# Nanobody variants against an organic solvent tolerance-like domain protein

The target was the organic solvent tolerance-like N-terminal domain-containing protein from Bacteroidota.

Target sequence, possibly a single domain: MKRKLTFLLGLLLCYSLFSKSQTLTSAHFRISDREKGIRSVELNINNTIIIGLNSQGDISYIEEAEGALPDYTSDLEYTDDGGSKLIANQKIEYYDHFDDNKSGKVKWIGGIKIDYNDNFDIHDPKGKIKSIGNIQIKYNNAFDIHDKSGTMKSIGPIQIKYNNVFDIHDPADKVKSIGNVKITYFNAFDAQRLFGKIKSIKGNSKKIYVTK

Starting nanobody, numbered sequentially rather than by an antibody scheme: AVQLQASGGGFVQPGGSLRLSCAASGFVFSLFVMGWFRQAPGKEREFVSAISKRGEKTYYADSVKGRFTISRDNSKNTVYLQMNSLRAEDTATYYCAAGFSLAGFMSLDNEDLYWGQGTQVTVSS

Co-folded model of the target and the binder:
Amino acid sequence: MKRKLTFLLGLLLCYSLFSKSQTLTSAHFRISDREKGIRSVELNINNTIIIGLNSQGDISYIEEAEGALPDYTSDLEYTDDGGSKLIANQKIEYYDHFDDNKSGKVKWIGGIKIDYNDNFDIHDPKGKIKSIGNIQIKYNNAFDIHDKSGTMKSIGPIQIKYNNVFDIHDPADKVKSIGNVKITYFNAFDAQRLFGKIKSIKGNSKKIYVTK
Amino acid sequence: AVQLQASGGGFVQPGGSLRLSCAASGFVFSLFVMGWFRQAPGKEREFVSAISKRGEKTYYADSVKGRFTISRDNSKNTVYLQMNSLRAEDTATYYCAAGFSLAGFMSLDNEDLYWGQGTQVTVSS
């Protein structure tokens, strides 16, 4: 009887942990012919909320996913970074001024907590998004000796790779892959006026989509 | 290359109707919010209408609500603007646009949108 109760409590605890998890339904990335790194990314979370990140990795908009419950209001909220938000029918809370490194940043979007690297994240870029719920965002740092520090390394299970010192004919620091999506560029063997422009994007899917 | 080709403009009398079409290529159409802007001579480009990626939500400028209807056919990579009860103040060049988010259409700078060439609509008595 105690074994069955302990097992049932273990199942209930596991169920609670899974029901609280955020699933990355899809991620849509924009890259650029001219600029290095990621221009923007749109994260669809639990097929309910969409969070847009700009080229700095900061939240630029929040929207309801299509197919969510009816929204009888369409409020807009604008950010200081020159972006705009279409406010989902979700409560948005912000860190207050007692949260020094996080002051004024988005803290909650409904039940989804947004966390940021702080002084205890000594190897990570201070003030950048650390997590969106249980979806971890990682950045290249000083231990990533072949990659430029501060560039986005991963979003949850999605690994992001860049041309590095071993890609001697390719444009430096440009996005080489996003998950299974491969990006190639016109390189040193092509006409110089084309160097660095996107040549191909291969492997797009419903879950990970990359475009210019 | 991304291409957006607007068509269906023309001359029409006040109270008449026109239907604009915008054919898209060079991107996965169903992943983009689509919309229409217009620009009259000597005026700033202004928002007219937008439609969500799946077509479930539509948005209109106050000046066109009840008269204009936006729709899309994702199987044909085309967005439409049905314009009824046209007025002289609707005279403009109409542009279709594409973006990842509705915020791109509602933002003050519209820098994240792909733009098509325009089609002229002239409403004249």
């Amino acid at each position: 009887m105690k074994r069955k109760l302990t097992f049932l409590l273990g199942l209930l605890l596991c169920y609670s942990l899974f029901s609280k998890s955020q699933t990355l339904t899809s991620a849509h990335f924009r890259i650029s012919d001219r600029e290095k790194g990621i221009r923007s990314v749109e994260l669809n979370i639990n097929n309910t909320i969409i969070i847009g990140l700009n080229s700095q990795g900061d939240i630029s908009y929040i929207e309801e996913a299509e197919g969510a419950l009816p929204d009888y209001t369409s409020d807009l909220e604008y950010t200081d970074d020159g972006g705009s938000k279409l406010i989902a029918n979700q409560k948005i809370e912000y860190y207050d001024h007692f949260d020094d490194n996080k002051s004024g940043k988005v803290k909650w979007i409904g039940g989804i907590k947004i966390d940021y690297n702080d002084n205890f994240d000594i190897h990570d870029p201070k003030g950048k998004i650390k997590s969106i719920g249980n979806i971890q965002i990682k950045y290249n740092n000083a231990f990533d000796i072949h990659d430029k520090s501060g560039t986005m390394k991963s979003i949850g299970p999605i690994q992001i790779k860049y041309n590095n010192v071993f890609d001697i004919h390719d444009p430096a620091d440009k996005v080489k892959s996003i998950g299974n999506v491969k990006i190639t560029y016109f390189n040193a063997f092509d006409a110089q006026r084309l160097f660095g422009k996107i040549k191909s994007i291969k492997g797009n899917s419903k879950k990970i989509y990359v475009t210019k | 290359a991304v291409q957006l080709q607007a068509s269906g403009g023309g001359f029409v009398q006040p109270g008449g109707s026109l239907r604009l079409s915008c054919a898209a290529s060079g991107f996965v159409f169903s992943l983009f919010v689509m919309g229409w802007f217009r620009q009259a001579p000597g005026k700033e480009r202004e928002f007219v209408s937008a439609i969500s990626k799946r077509g479930e939500k539509t948005y209109y400028a106050d000046s066109v609500k009840g008269r204009f209807t936006i729709s899309r056919d994702n199987s044909k990579n085309t967005v439409y603007l049905q314009m009824n009860s046209l007025r002289a103040e609707d005279t403009a060049t109409y542009y279709c646009a594409a973006g990842f988010s509705l915020a791109g259409f509602m933002s003050l700078d519209n820098e994240d949108l792909y733009w098509g060439q325009g089609t002229q609509v002239t409403v004249s008595s």

All structures and binding effects were model predictions, and experiments might show something different.

## 1. R54Q and S101G

With R54Q and S101G, the modelled complex seemed more tightly bound than the starting one. In CDR2, Gln54 kept the backbone hydrogen bond and packing that Arg54 had made with target Glu66. In CDR3, Ser101 had rested against target Tyr61, whereas Gly101 only grazed target Glu42, Tyr61 and Glu63. Binder Phe100 traded contacts with target Tyr209 and Thr211 for Phe29 and Glu42. Glycine may have let the loop settle differently, but neither swap was tested alone. This design became the reference, the base for further swaps and comparisons.

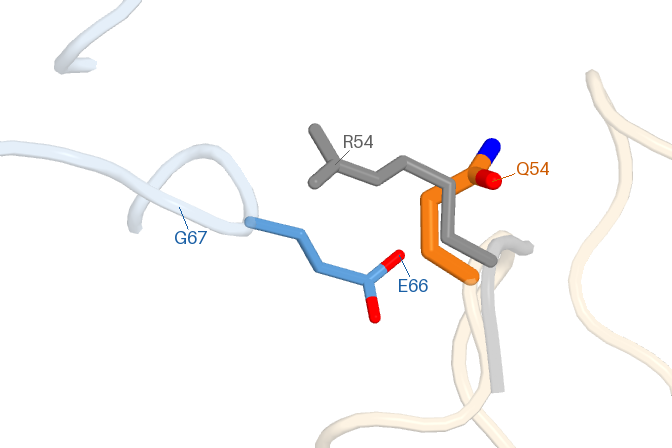
R54Q beside target Glu66 and Gly67, with the old side chain gray, the new one orange and target residues blue. Only one of the repeated predictions is pictured each time, with dashes for its possible hydrogen bonds; some don't hold up in repeat predictions, and the text doesn't count them.

## 2. L108S

The computed verdict on L108S was reduced binding. Neither leucine nor serine at this CDR3 position made a lasting contact with the target. Binder Phe100 gained contact with target Thr211 and lost Glu42, suggesting an indirect effect on the loop, although the contacts did not establish a cause. The reference was retained.

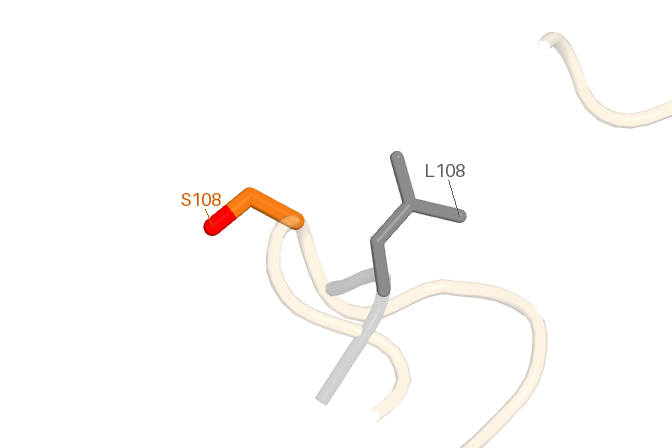
L108S, with no target residue near enough to be drawn.

## 3. A103I

Variant A103I showed a large loss in predicted affinity. Ala103 in CDR3 had set its methyl group against target Tyr61, and the isoleucine design could not be placed reliably on the target. A larger, branched side chain probably did not fit beside that ring. Ala103 stayed.

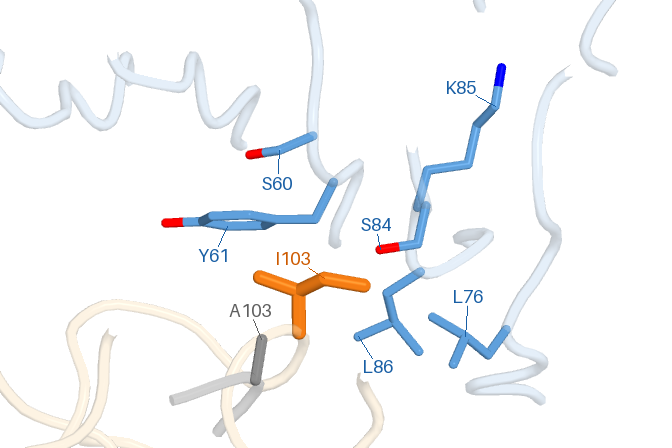
A103I among target residues including Tyr61, Leu76 and Leu86.

## 4. L102H and Y114Q

With L102H and Y114Q, both in CDR3, the modelled complex seemed far more loosely bound. Leu102 had made a backbone hydrogen bond to target Glu63. Tyr114 had lain against target Arg30 and Lys212 and hydrogen-bonded to the Lys212 backbone. No dependable bound structure emerged. Removing the aromatic ring or making position 102 more polar could each have been responsible, and both swaps were dropped.

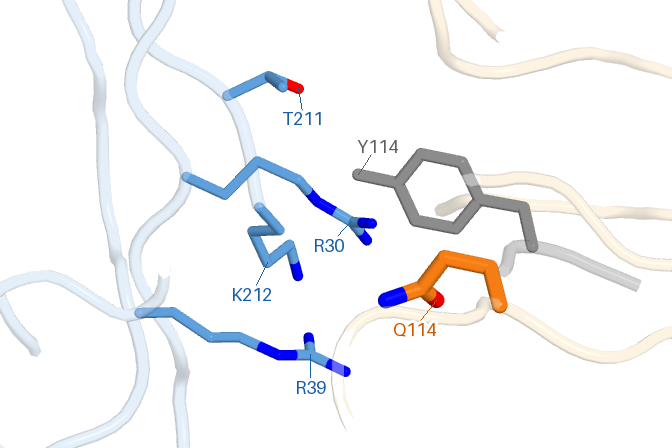
Y114Q near target Arg30, Arg39, Thr211 and Lys212.

## 5. E56R

The computed verdict on E56R was essentially unchanged binding. Glu56 in CDR2 had held a negative charge close to target Glu66. Arginine removed that like-charge pairing and kept the packing and backbone hydrogen bond with Glu66, but lost a hydrogen bond to the backbone of target Gly67. The nanobody shifted, and its Phe100 gained contact with target Thr211. These changes may have offset one another. The reference kept Glu56.

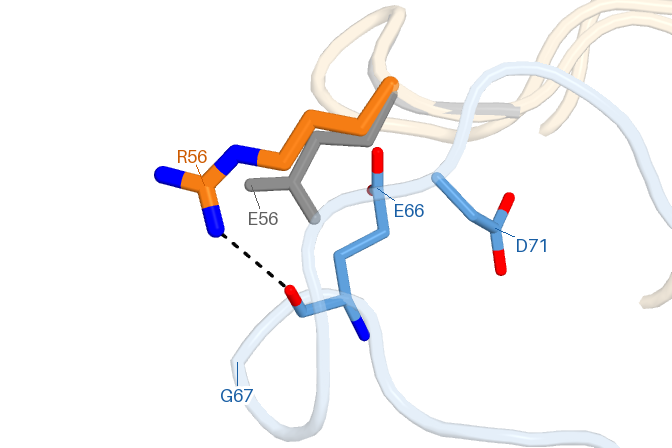
E56R near target Glu66, Gly67 and Asp71, with the old binder laid onto the new pose.

## 6. G101Y

Variant G101Y gave a large loss in computed affinity. Gly101 had sat just within reach of target Glu42, Tyr61 and Glu63, and with tyrosine the binding mode became uncertain. Since both serine and glycine had been accommodated, CDR3 probably passed too close to the target here to admit a bulky ring. The swap was discarded.

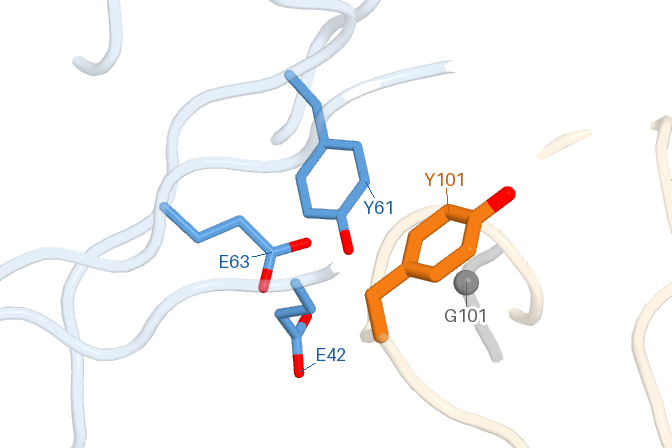
G101Y beside target Glu42, Tyr61 and Glu63.

## 7. K53N

With K53N, the predicted complex seemed much more loosely bound. Lys53 in CDR2 had formed a salt bridge with target Glu42 and a backbone hydrogen bond to target Glu66. The new design had no well-defined position on the target. Asparagine is shorter and uncharged, so loss of the salt bridge was a likely cause. Lys53 was retained.

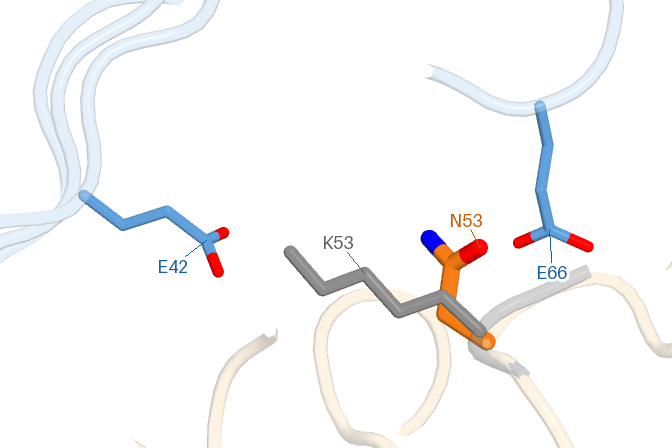
K53N near target Glu42 and Glu66, with the variant laid onto the earlier design's pose.

## 8. Q54H and E56R

The computed verdict on Q54H with E56R was greatly reduced binding. Both original CDR2 residues had touched target Glu66 and made backbone hydrogen bonds to it, but the new contacts could not be assigned. E56R alone had been about neutral, which pointed to the histidine or to the combination. A rigid ring may have suited position 54 less than a flexible chain. Neither swap was kept.

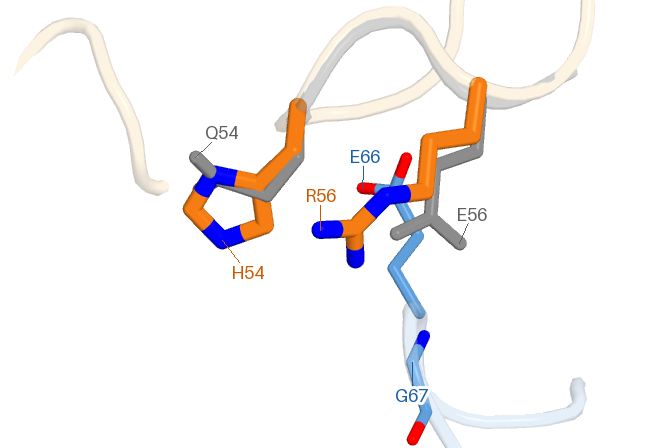
Q54H and E56R near target Glu66 and Gly67, with the variant laid onto the earlier design's pose.

## 9. E56I and G101E

The design carrying E56I and G101E showed a large loss in predicted affinity. It yielded no trustworthy complex. Glu56 had engaged target Glu66 and Gly67, and isoleucine offered no polar side chain there. Glutamate at 101 would have added bulk and negative charge where glycine had skimmed target Glu42 and Glu63. Either change could have accounted for the result, and the reference stood.

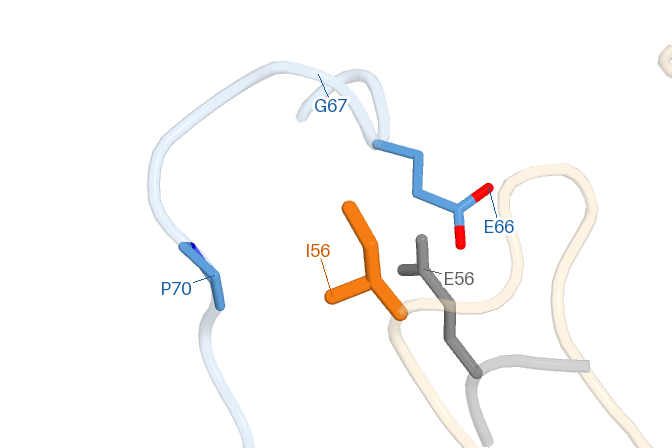
E56I near target Glu66, Gly67 and Pro70.

## 10. V28T and E56G

With V28T and E56G, the modelled complex seemed far more loosely bound. Val28 in CDR1 had leaned on target Tyr209 and made a backbone hydrogen bond to it, while Glu56 had bonded to target Glu66 and Gly67. The variant's placement was unresolved. Threonine may have weakened a nonpolar contact, or glycine may have loosened CDR2, but the effects could not be separated. Both swaps were set aside.

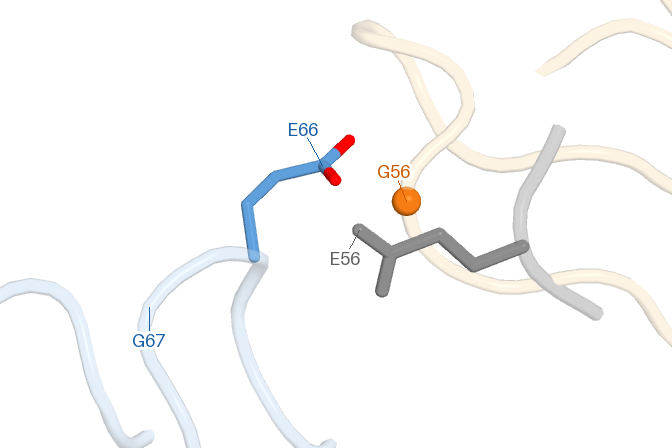
E56G beside target Glu66 and Gly67.

## 11. F27M

The predicted verdict on F27M was sharply reduced binding. Phe27 in CDR1 had only brushed target Tyr209, yet the methionine design lacked a reliable bound arrangement. So light a contact did not explain the loss. The ring may instead have supported the shape of CDR1 from within the nanobody. Phe27 stayed.

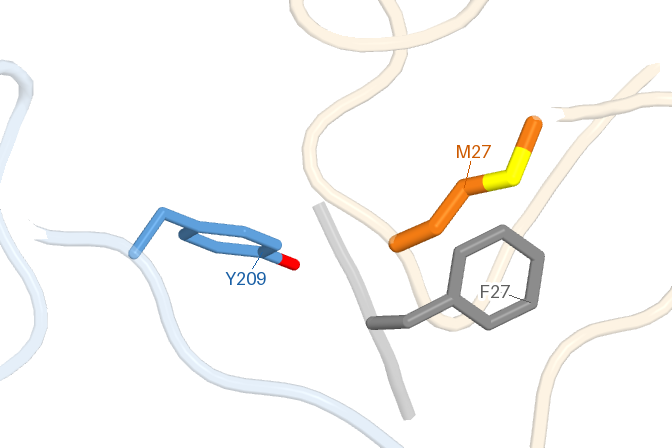
F27M near target Tyr209.

## 12. V28W

Variant V28W showed a gain in predicted affinity. Trp28 preserved valine's packing and backbone hydrogen bond with target Tyr209 and also reached Asn204 and Ser205 in a nearby target loop. Binder Phe100 regained contact with target Tyr209, while binder Glu111 lost a backbone hydrogen bond to target Arg39. The broad indole ring probably covered surface that a small side chain left exposed. This design became the reference.

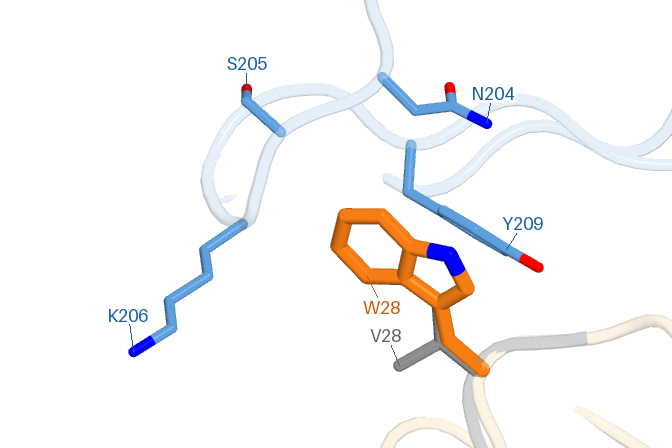
V28W beside target Asn204, Ser205, Lys206 and Tyr209.

## 13. F32L

With F32L, the computed complex seemed much more loosely bound. Phe32 in CDR1 had pressed against target Tyr209, and the leucine design could not be positioned with certainty. Leucine is also hydrophobic, so the size and flat face of the ring probably mattered, either for meeting the tyrosine or for bracing the binder's loops. The swap was not kept.

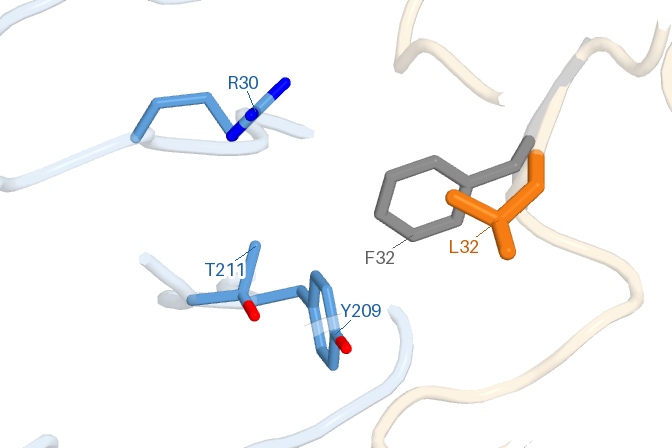
F32L near target Arg30, Tyr209 and Thr211, with the variant laid onto the earlier design's pose.

## 14. L31D

The computed verdict on L31D was greatly reduced binding. Leu31 in CDR1 had nestled against target His28 and Tyr209, whereas aspartate gave no credible bound structure. The swap probably removed nonpolar contact with these rings and introduced a charge that was costly to bury. Leu31 was retained.

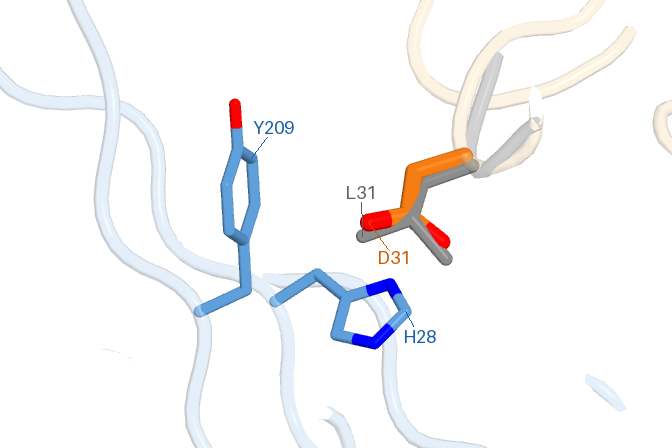
L31D near target His28 and Tyr209, with the variant laid onto the earlier design's pose.

## 15. S52N

Variant S52N gave a large loss in modelled affinity. Ser52 in CDR2 had touched target Glu66 and hydrogen-bonded to it, and the new design's contacts were indeterminate. Asparagine can also form hydrogen bonds, but its extra bulk may have disturbed the close fit of CDR2 around that glutamate. The reference kept Ser52.

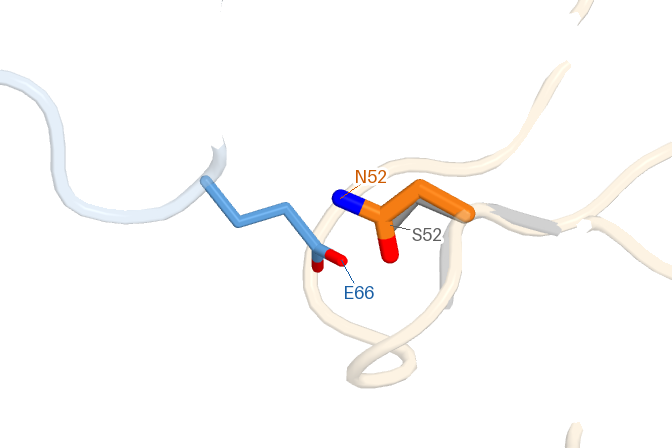
S52N beside target Glu66, with the variant laid onto the earlier design's pose.

## 16. Q54Y

With Q54Y, the predicted complex seemed far more loosely bound. Gln54 had lain along target Glu66 and made a backbone hydrogen bond to it, but tyrosine left the binding mode in doubt. Together with the histidine design, this suggested that the site accepted flexible chains such as glutamine and arginine more readily than rings. Gln54 stayed.

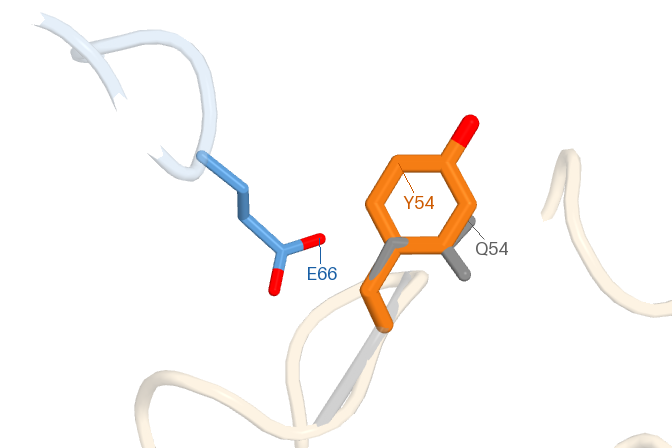
Q54Y beside target Glu66, with the variant laid onto the earlier design's pose.

## 17. Y114W

The computed verdict on Y114W was improved binding. Trp114 in CDR3 gave up tyrosine's hydrogen bond to target Arg30, but still lay against Arg30 and Lys212, bonded to the Lys212 backbone and added contact with target Thr211. Binder Glu111 recovered its backbone hydrogen bond to target Arg39, and binder Asp112 gained a salt bridge with target Arg30 and a hydrogen bond to Ser40.

Elsewhere, binder Lys57 lost its salt bridge with target Glu64, and binder Phe100 lost contact with target Tyr209. The larger ring and the added polar contacts nearby probably outweighed these losses. This design became the reference.

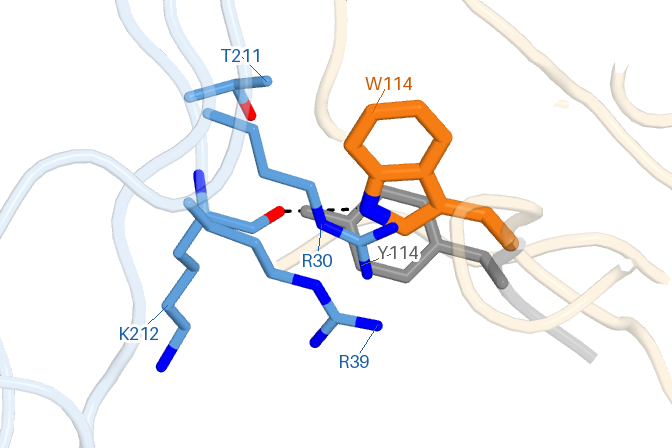
Y114W near target Arg30, Arg39, Thr211 and Lys212.

## 18. L108S

Variant L108S, made this time on the reference carrying Trp28 and Trp114, showed a gain in predicted affinity. Again, neither residue at 108 held a steady contact with the target, and the only change was that binder Ser52 lost its packing against target Glu66. The contacts explained neither the gain nor the reversal from design 2, though the effect may have depended on the intervening swaps. Ser108 was kept.

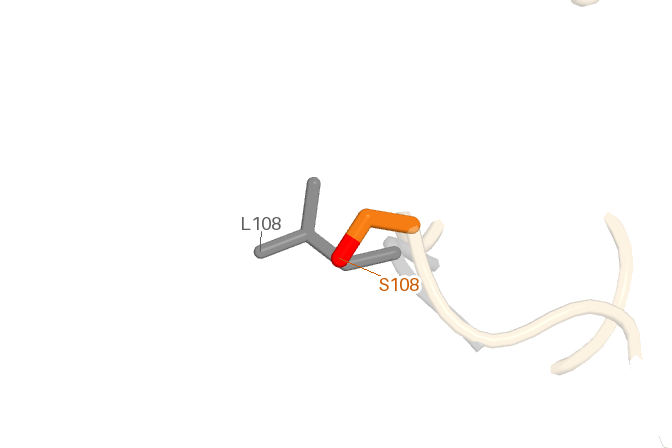
L108S, with no target residue close enough to appear.

## Final design and interface preferences

Design 18 was the best overall, combining V28W, R54Q, S101G, L108S and Y114W. It was predicted to bind far better than the starting nanobody, and its interface was modelled with confidence.

Final sequence: AVQLQASGGGFVQPGGSLRLSCAASGFWFSLFVMGWFRQAPGKEREFVSAISKQGEKTYYADSVKGRFTISRDNSKNTVYLQMNSLRAEDTATYYCAAGFGLAGFMSSDNEDLWWGQGTQVTVSS

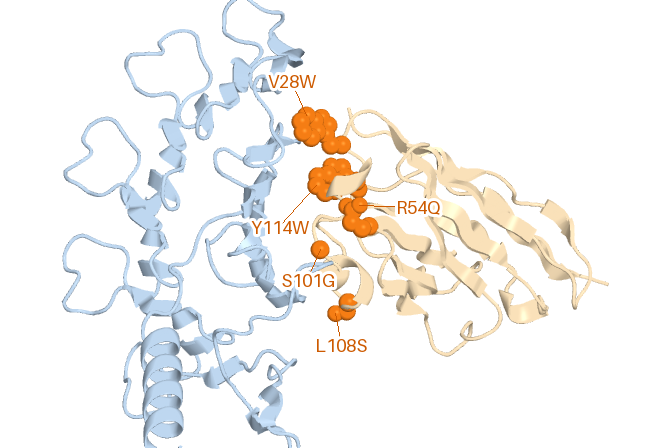
The whole final complex, with the target pale blue, the binder pale orange and side chains that differ from the start as orange spheres.

In CDR1, the predictions favored aromatic and nonpolar side chains around target Tyr209: tryptophan at 28 to reach the Asn204 to Lys206 loop, leucine at 31 and phenylalanine at 32. Aspartate at 31, leucine at 32 and methionine in place of Phe27 were strongly disfavored.

In CDR2, they favored a loop that held target Glu66 through a small hydroxyl side chain at 52 and backbone hydrogen bonds from residues 53 to 56, with a positive Lys53 paired to target Glu42. Position 54 suited a flexible polar chain, and reversing the charge at 56 brought no clear benefit. Asparagine at 52 or 53 and rings at 54 fared poorly.

In CDR3, the preferred design set Phe100 against the target strand bearing His28 to Arg30, backbone groups of 102 and 103 against target Glu63, acidic Asp112 against target Arg30 and Arg39, and a large aromatic at 114 against target Arg30, Thr211 and Lys212. Serine at 108 helped in only one of two backgrounds. Beside target Tyr61, the predictions favored keeping binder positions 101 and 103 small, as glycine and alanine, and avoiding bulk at either.